Substitutions in a nanobody designed against RutR

The target is the HTH-type transcriptional regulator RutR from Eubacteriales.

Target sequence: MSERECHTSVKERIINIALEEFAQNGYQSASTNVICKKAKVSKGLLYHYYGSKENLYLSVLRYFIDEFKENITIYIEDSNKKGIDYISEYFNAKFKFFGENPQYSKLVLNLLLNNNIEGAEILANEFEEYNNVLLYEIIKNIDFNPKFNRNKAFELIVMIGSKLEEKHMKDIESKDKHIVIEEFRKDHKIMLEMVFEGIDK

Starting nanobody, numbered sequentially along the chain: QVQLQESGGGLVQPGGSLRLSCAASGSFLSGYIAGWYRQAPGKQREPVAISLYSSLVEYAEPVKGRFTISRDNAQNKVYLQMNSLKPEDTAVYYCWLRSLAYGTDSWGQGTQVTVSS

In silico complex, binder last:
Amino acid sequence: MSERECHTSVKERIINIALEEFAQNGYQSASTNVICKKAKVSKGLLYHYYGSKENLYLSVLRYFIDEFKENITIYIEDSNKKGIDYISEYFNAKFKFFGENPQYSKLVLNLLLNNNIEGAEILANEFEEYNNVLLYEIIKNIDFNPKFNRNKAFELIVMIGSKLEEKHMKDIESKDKHIVIEEFRKDHKIMLEMVFEGIDK
Amino acid sequence: QVQLQESGGGLVQPGGSLRLSCAASGSFLSGYIAGWYRQAPGKQREPVAISLYSSLVEYAEPVKGRFTISRDNAQNKVYLQMNSLKPEDTAVYYCWLRSLAYGTDSWGQGTQVTVSS
Repeated sequence: MSERECHTSVKERIINIALEEFAQNGYQSASTNVICKKAKVSKGLLYHYYGSKENLYLSVLRYFIDEFKENITIYIEDSNKKGIDYISEYFNAKFKFFGENPQYSKLVLNLLLNNNIEGAEILANEFEEYNNVLLYEIIKNIDFNPKFNRNKAFELIVMIGSKLEEKHMKDIESKDKHIVIEEFRKDHKIMLEMVFEGIDK
Repeated sequence: QVQLQESGGGLVQPGGSLRLSCAASGSFLSGYIAGWYRQAPGKQREPVAISLYSSLVEYAEPVKGRFTISRDNAQNKVYLQMNSLKPEDTAVYYCWLRSLAYGTDSWGQGTQVTVSS
């Protein structure tokens, strides 16, 4: 029955289950036996596709990075918005992505803790560089009031986004995820509007 | 920029507990990844615990289940509760922040933790 329901590739099933295992337990404590059991595949098949636990981990990281890029890049490349709407779309896309996939947030932290795996370090650097370029592209299109320091304005925008992510992410596992994502979207837009329009007449 | 000051280190017997505190000044903890690193004599500095949000935390394997990182954004402080301490936990412990805006690291001066009979 479950194998006949698989419109998803066996490799994709393995990757998603492995991702959960690595995110929850970290690289060292993650179990390929548990992965095989949950994915309903033999150890022989898992090692046929991936070769080793380390290669499986690197494949999981590659999968995560590619998913992140695909889900975020669309908003940057297709956006004809400017100013606060452009910033809002970026933060909304990011919050939606991690809100729907909390295992990805844990995987990011695992990367920071497991920097001794060479292939993982390379992928972590790629991920950081992508985020730096992406945020820079968003910010460079803002025509800031020249009497204010641009770096301070940039820091403020990041602080607001990060604080609101923290505020709303507390609810992501205890409430309907669609509601939490929408509450974040509304809260973030209001906060950005106050910053860009000013709150003092 | 942000300045960090640790406190709460000291000498403790095996099985004991300590709570480290890190006070941040010059900026708010929002917009930073926060963490604790340690360096034992003759070894490289290694990560111990990392926090992105109050509820999004991870730990190095040797300390899982024994150490708890927490942050209080209102007081601008980061904590490390260390339970069931072992001689192997003897190290200088450093508070660490990474700016989400710039990716730059800030370090405290370190606080000595010694686990000995």

All structures and effects on binding here are computed estimates, untested by experiment.

The first round tried S54G in the binder's CDR2, where serine hydrogen-bonded to target E166 through both its backbone and its side chain. The substitution was predicted to weaken binding greatly, and the starting design was kept. The variant could not be placed reliably on the target. Glycine has no hydroxyl and makes a loop more flexible, so it probably undermined both bonds.

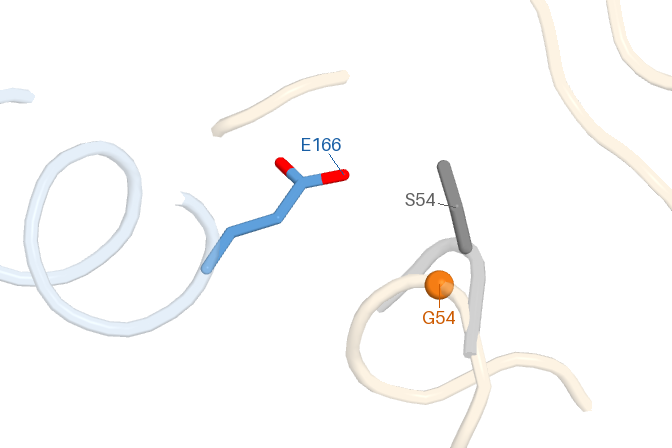
S54G near target E166, with the old side chain in gray, the new one in orange and target residues in blue. Here and below, any dashes link polar atoms that lie close in one sampled model; the text follows the consensus of the predictions, so the two can differ.

Round 2 was Y53F + S54G, adding a change at the CDR2 tyrosine that hydrogen-bonded to target E165 and lay against E165 and E166. The modeled complex appeared far less stable than with the starting design. Again no dependable binding position emerged. Since S54G had done that much alone, the round said little about the tyrosine's hydroxyl.

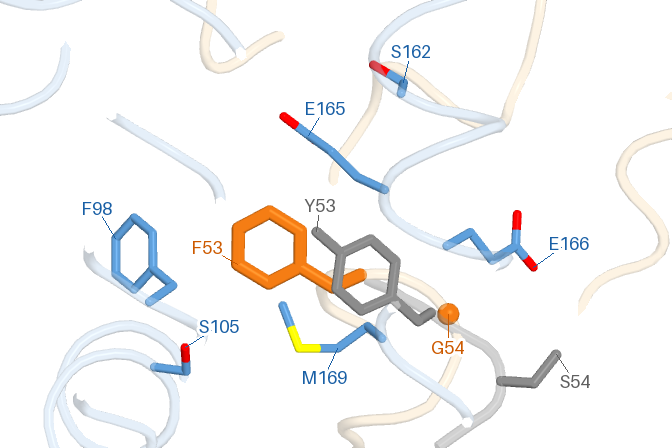
Y53F + S54G with target S162, E165 and E166.

Round 3, Y53M + L56F, changed the same tyrosine and a CDR2 leucine that rested on target S105, K106 and L109. The binder was predicted to hold the target much more loosely, and the pair was dropped. Its placement was too uncertain to read contacts from. Methionine cannot replace the tyrosine's hydrogen bond, and phenylalanine may crowd the leucine's site, so either could have been responsible.

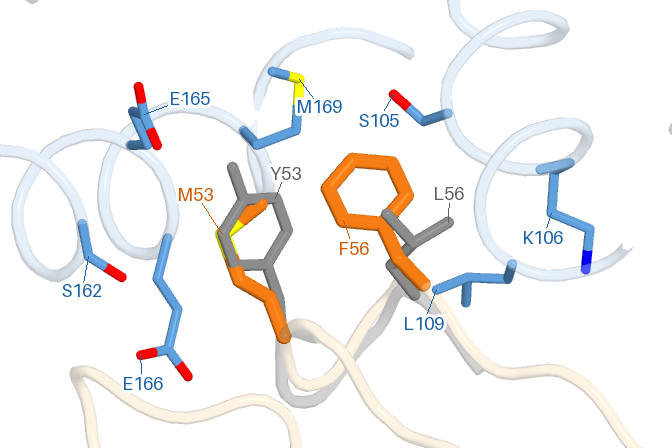
Y53M + L56F with target S105, K106, L109, E165 and E166.

Round 4, L56K + Y59A, altered that leucine again, along with a CDR2 tyrosine that only grazed target L113. The pair sharply weakened predicted binding and was discarded. No convincing complex formed. A lysine beside the target's K106 and hydrophobic L109 is a plausible culprit, though losing the tyrosine might also have unsettled the nanobody itself.

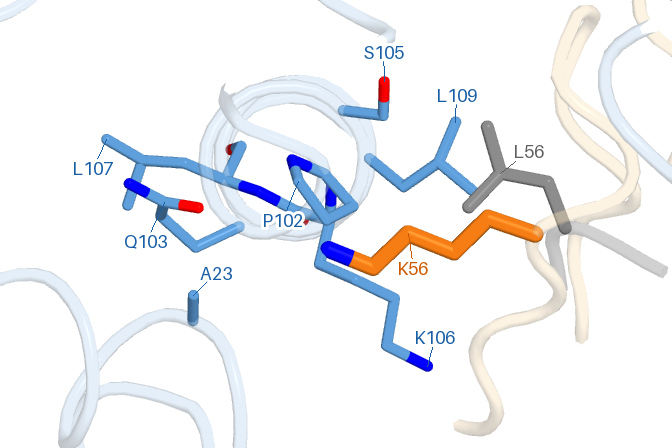
L56K with target S105, K106 and L109.

Round 5 was S55T + Y102F. S55 in CDR2 had no lasting contact, while Y102 in CDR3 lay against target F154 and E155 and hydrogen-bonded to the backbone of N151. The computed complex appeared more stable than the start, making this the best design so far. T55 still made no consistent contact, and F102 packed against all three target residues without the hydrogen bond. The binder's framework residue N73 also lost its bond to target E166. The site may value the ring more than the hydroxyl, but threonine could have helped by shaping CDR2.

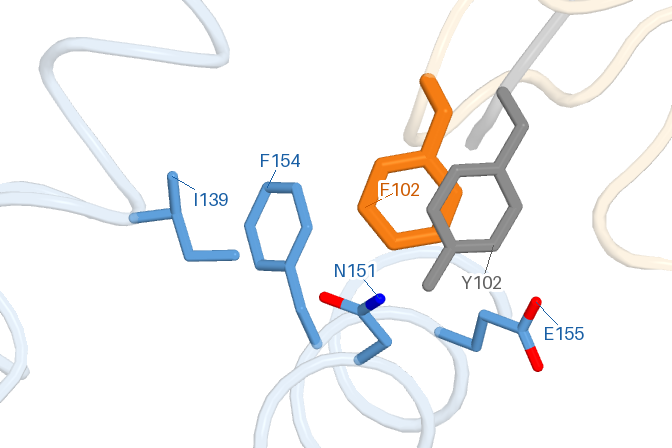
Y102F with target I139, N151, F154 and E155.

Round 6 tried E58F + G103N. E58 in CDR2 formed a salt bridge with target K106 and contacted L109 and L113, while G103 in CDR3 brushed target N132. The variant was expected to bind far more loosely than the best design so far and was set aside. It had no trustworthy docking position. The ring may have been too bulky at 58, or CDR3 may have needed glycine's flexibility.

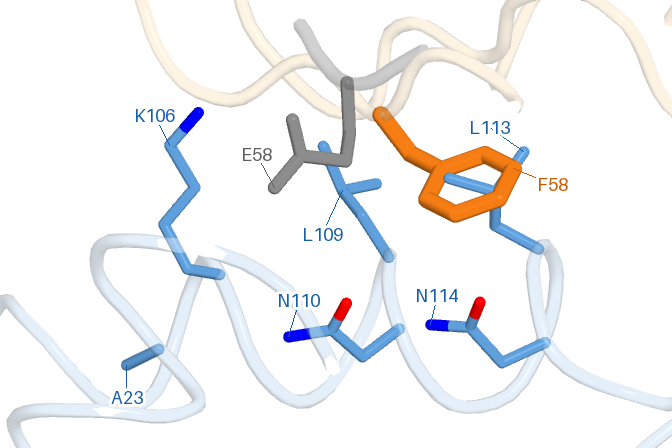
E58F with target K106, L109, N110 and L113.

Round 7 was R98K + F102Y, both in CDR3. R98, salt-bridged to target E128 at the start, only skimmed E128 and L112 in the current model, and F102 sat against target N151, F154 and E155. The pair cut predicted binding strength severely and was not kept. The model found no reliable arrangement. Tyrosine at 102 had been tolerated earlier, so suspicion fell on lysine, which has less reach and fewer hydrogen-bond donors than arginine.

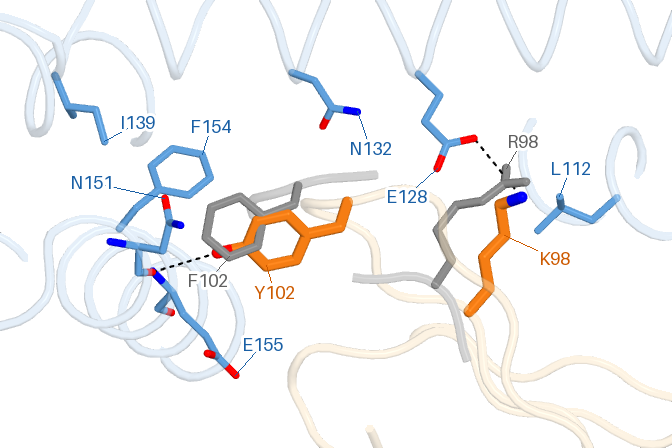
R98K + F102Y with target L112, E128, N151, F154 and E155.

Round 8, G26A + S30D, moved to CDR1. G26 lightly touched target K152, and S30 made a backbone hydrogen bond to target S162. The modeled complex appeared more stable, and this became the best design so far. A26 remained peripheral. D30 kept the backbone bond, packed against target M159 and K163, and formed a salt bridge with K163, though it also came near the like-charged E166. The new charge pair was the likeliest source of the gain, but neither substitution was tried alone.

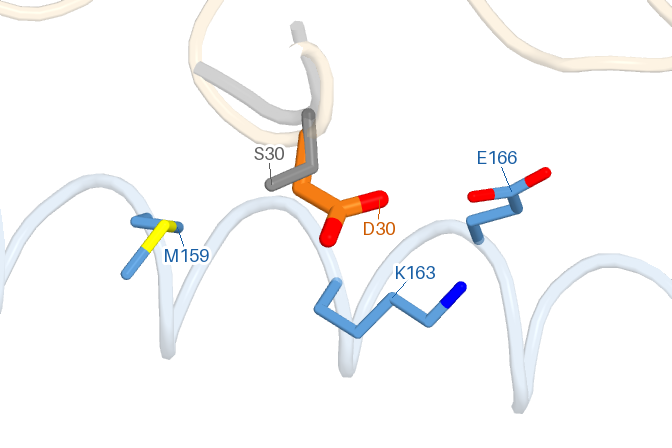
S30D with target M159, K163 and E166.

Round 9 tried Y59W + R98Y. Y59 had only marginal contact with target L113, while R98 was again paired with target E128. The binder was predicted to grip much more loosely, so both were dropped. Its position on the target was unresolved. Tyrosine cannot form arginine's salt bridge, which may explain the loss, although the larger ring at 59 could have contributed.

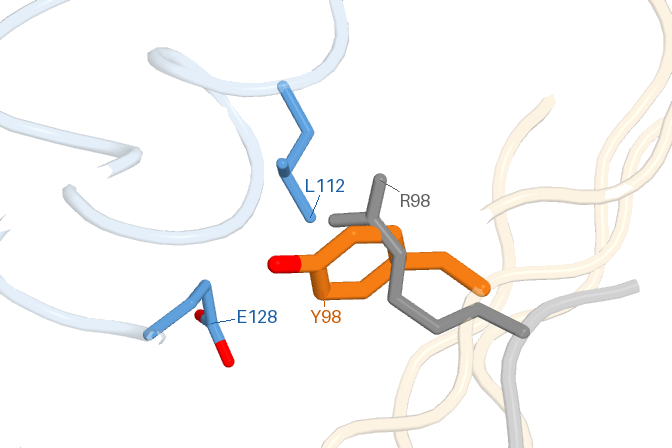
R98Y with target L112 and E128.

Round 10 made the single substitution G31D in CDR1, where glycine just reached target M159. It weakened predicted binding and was not carried forward. The aspartate pressed against target V158 and M159 and came close to E155, and the binder's D30 lost its backbone bond to target S162. A negative charge between hydrophobic side chains and a glutamate probably cost more than the added contact returned.

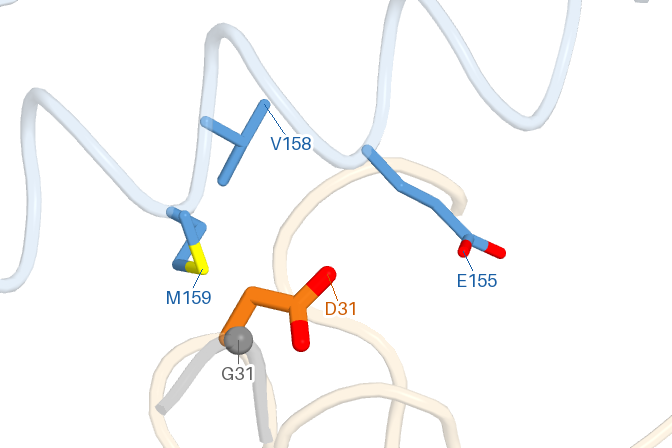
G31D with target E155, V158 and M159.

Round 11 was L52D + L100I. L52 in CDR2 grazed target L109, and L100 in CDR3 grazed target L135, V158 and S162. The computed complex appeared less stable than the best design so far, which stayed in place. D52 remained at the margin, and I100 settled against V158. The binder's Y53 and S54 shifted their packing, while D30 and S54 lost their backbone bonds to target S162 and E166. Either substitution may have nudged the loops out of alignment.

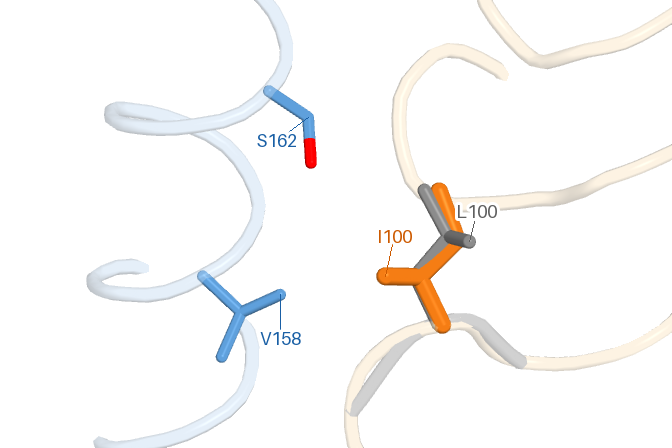
L100I with target V158 and S162.

Round 12, D30Y + G31I, replaced the aspartate that engaged target M159, S162 and K163, plus the glycine beside M159. The variant was predicted to bind much more loosely and was discarded. Y30 retained only packing against K163, giving up the salt bridge and backbone bond. I31 contacted target E155, V158 and M159, and the binder's Y53 reached S162. Extra packing apparently could not repay the lost polar contacts, and position 31 may have little room for any side chain.

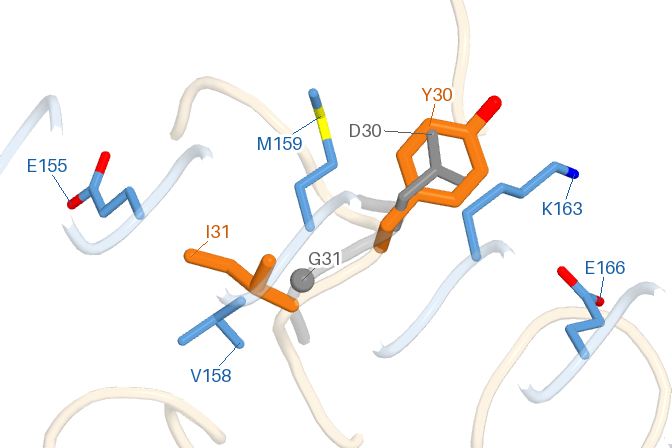
D30Y + G31I with target E155, V158, M159, K163 and E166.

Round 13 tried I50M + L56Y in CDR2. I50 lay on target L112 and L113, and L56 on target S105, K106 and L109. The pair greatly weakened predicted binding and was not kept. M50 held the same partners, but Y56 traded L109 for target P102 and the whole binder shifted. Its D30 and L52 picked up packing, while hydrogen bonds from D30, Y53 and V57 to target S162, E165 and K106, respectively, disappeared. The bulkier tyrosine may have forced the move, though methionine's part was not separated out.

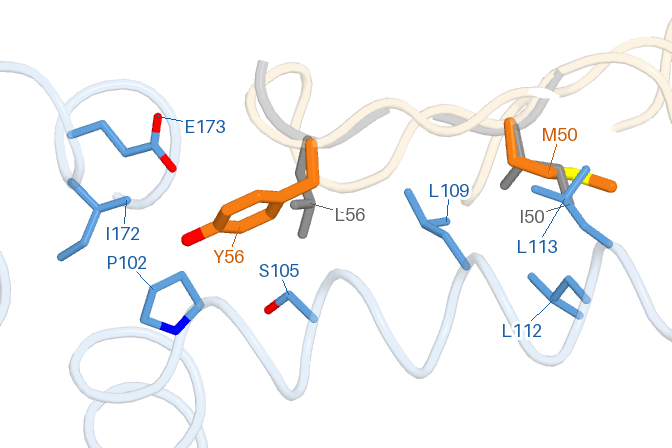
I50M + L56Y with target P102, S105, L109, L112 and L113.

Round 14 was L52Y + F102Q, changing the leucine at the edge of target L109 and the ring against target N151, F154 and E155. The modeled complex appeared far less stable, so the best design so far stood. No credible binding geometry was found. Glutamine is a poor substitute for an aromatic face, and tyrosine at 52 may have crowded CDR2.

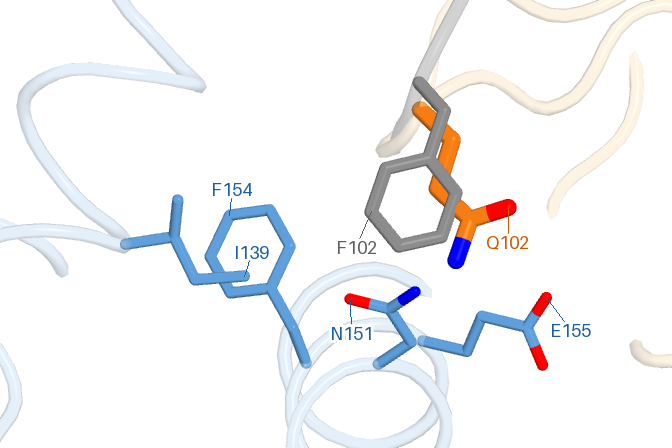
F102Q with target I139, N151, F154 and E155.

Round 15 changed that ring alone, with F102L. The binder was expected to bind more loosely, and phenylalanine stayed. Leucine touched target N151 but no longer packed against F154 or E155. Elsewhere the binder's E58 gained contact with target N110, and D30 lost its backbone bond. Hydrophobicity alone seemed insufficient here, probably because only a broad ring spans the site.

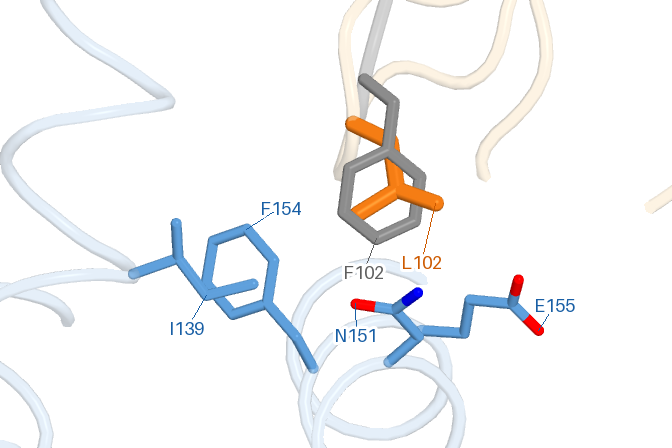
F102L with target I139, N151, F154 and E155.

Round 16 tried E58D, shortening the side chain that bridged to target K106 and lay on L109 and L113. It strengthened predicted binding and gave a new best design so far. D58 kept both leucine contacts but lost the salt bridge, while the binder's I50 gained contact with target L109 and its A101 with target E155. The shorter side chain may have let the surfaces sit closer, outweighing the charge pair.

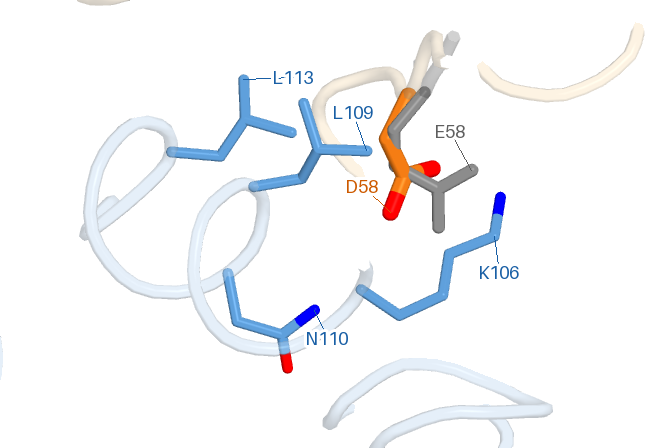
E58D with target K106, L109, N110 and L113.

Round 17, D58A, trimmed the same residue on target L109 and L113 further. The computed complex appeared less stable, and aspartate was retained. Alanine still touched both leucines, and the binder's Y53 gained packing with target E165, but I33 lost its contact with target L112 and I50 with L109. Aspartate's size or charge may support the neighboring packing, though the contacts did not reveal how.

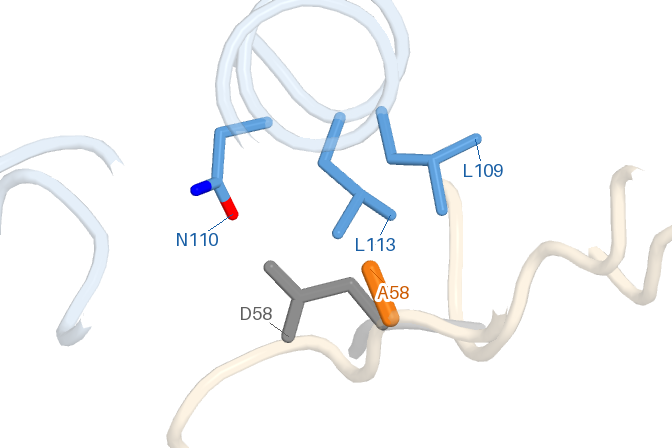
D58A with target L109, N110 and L113.

Round 18 was F28D + T55S. F28 in CDR1 rested on target M159, and T55 had no persistent contact. The variant was predicted to bind more loosely and was dropped. D28 still touched M159, and S55 brushed target E166. A carboxylate likely suits methionine less well than a ring does, but undoing the earlier threonine substitution could also have mattered.

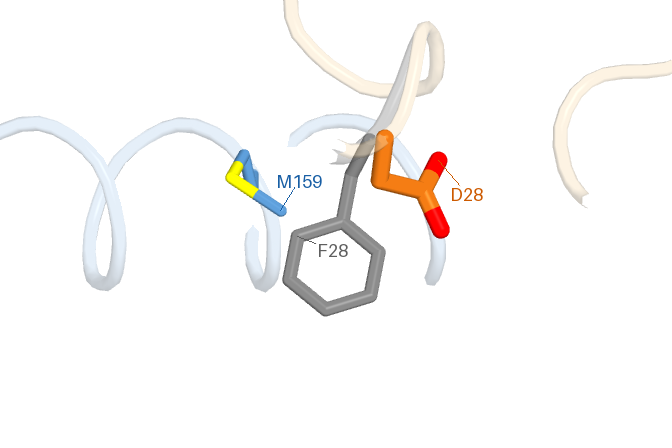
F28D with target M159.

The best design overall came from round 16 and carried G26A + S30D + S55T + E58D + Y102F. It had a confidently modeled interface and was predicted to bind far better than the start.

Final sequence: QVQLQESGGGLVQPGGSLRLSCAASASFLDGYIAGWYRQAPGKQREPVAISLYSTLVDYAEPVKGRFTISRDNAQNKVYLQMNSLKPEDTAVYYCWLRSLAFGTDSWGQGTQVTVSS

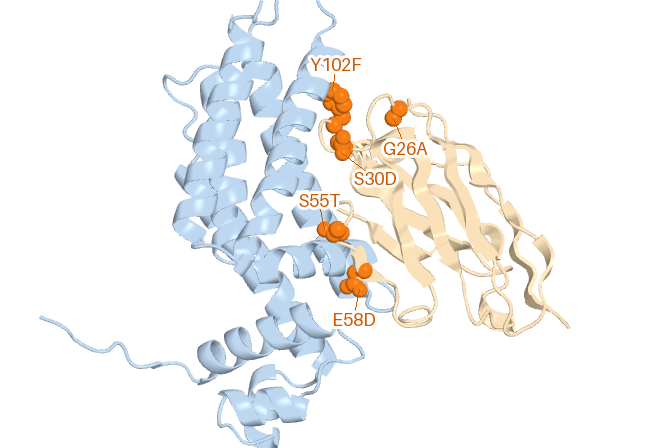
The final complex, with the target in pale blue, the binder in pale orange and side chains that differ from the start as orange spheres.

Against this target, the predictions favor compact hydrophobic side chains from the binder's I33, P47, I50 and L56 over the target's L109, L112 and L113, with a short aspartate at 58 rather than glutamate or alanine. They also favor an aromatic ring at 102 against target F154, with A101 beside V158 and, less certainly, a ring at 28 on M159.

The preferred polar contacts run from the binder's Y53 and S54 to target E165 and E166, from D30 to target K163, and from R98 to target E128. Of these residues, only S54 was changed alone, so the others rest on paired substitutions.

The models argue against glycine at 54, leucine at 102 and aspartate at 31 near the target's E155. More tentatively, they disfavor rings or lysine at 56, bulk at 31 or 58, and replacing R98. Added contacts often accompanied weaker predicted binding when hydrogen bonds were lost, so the predictions favor substitutions that fit the existing pose.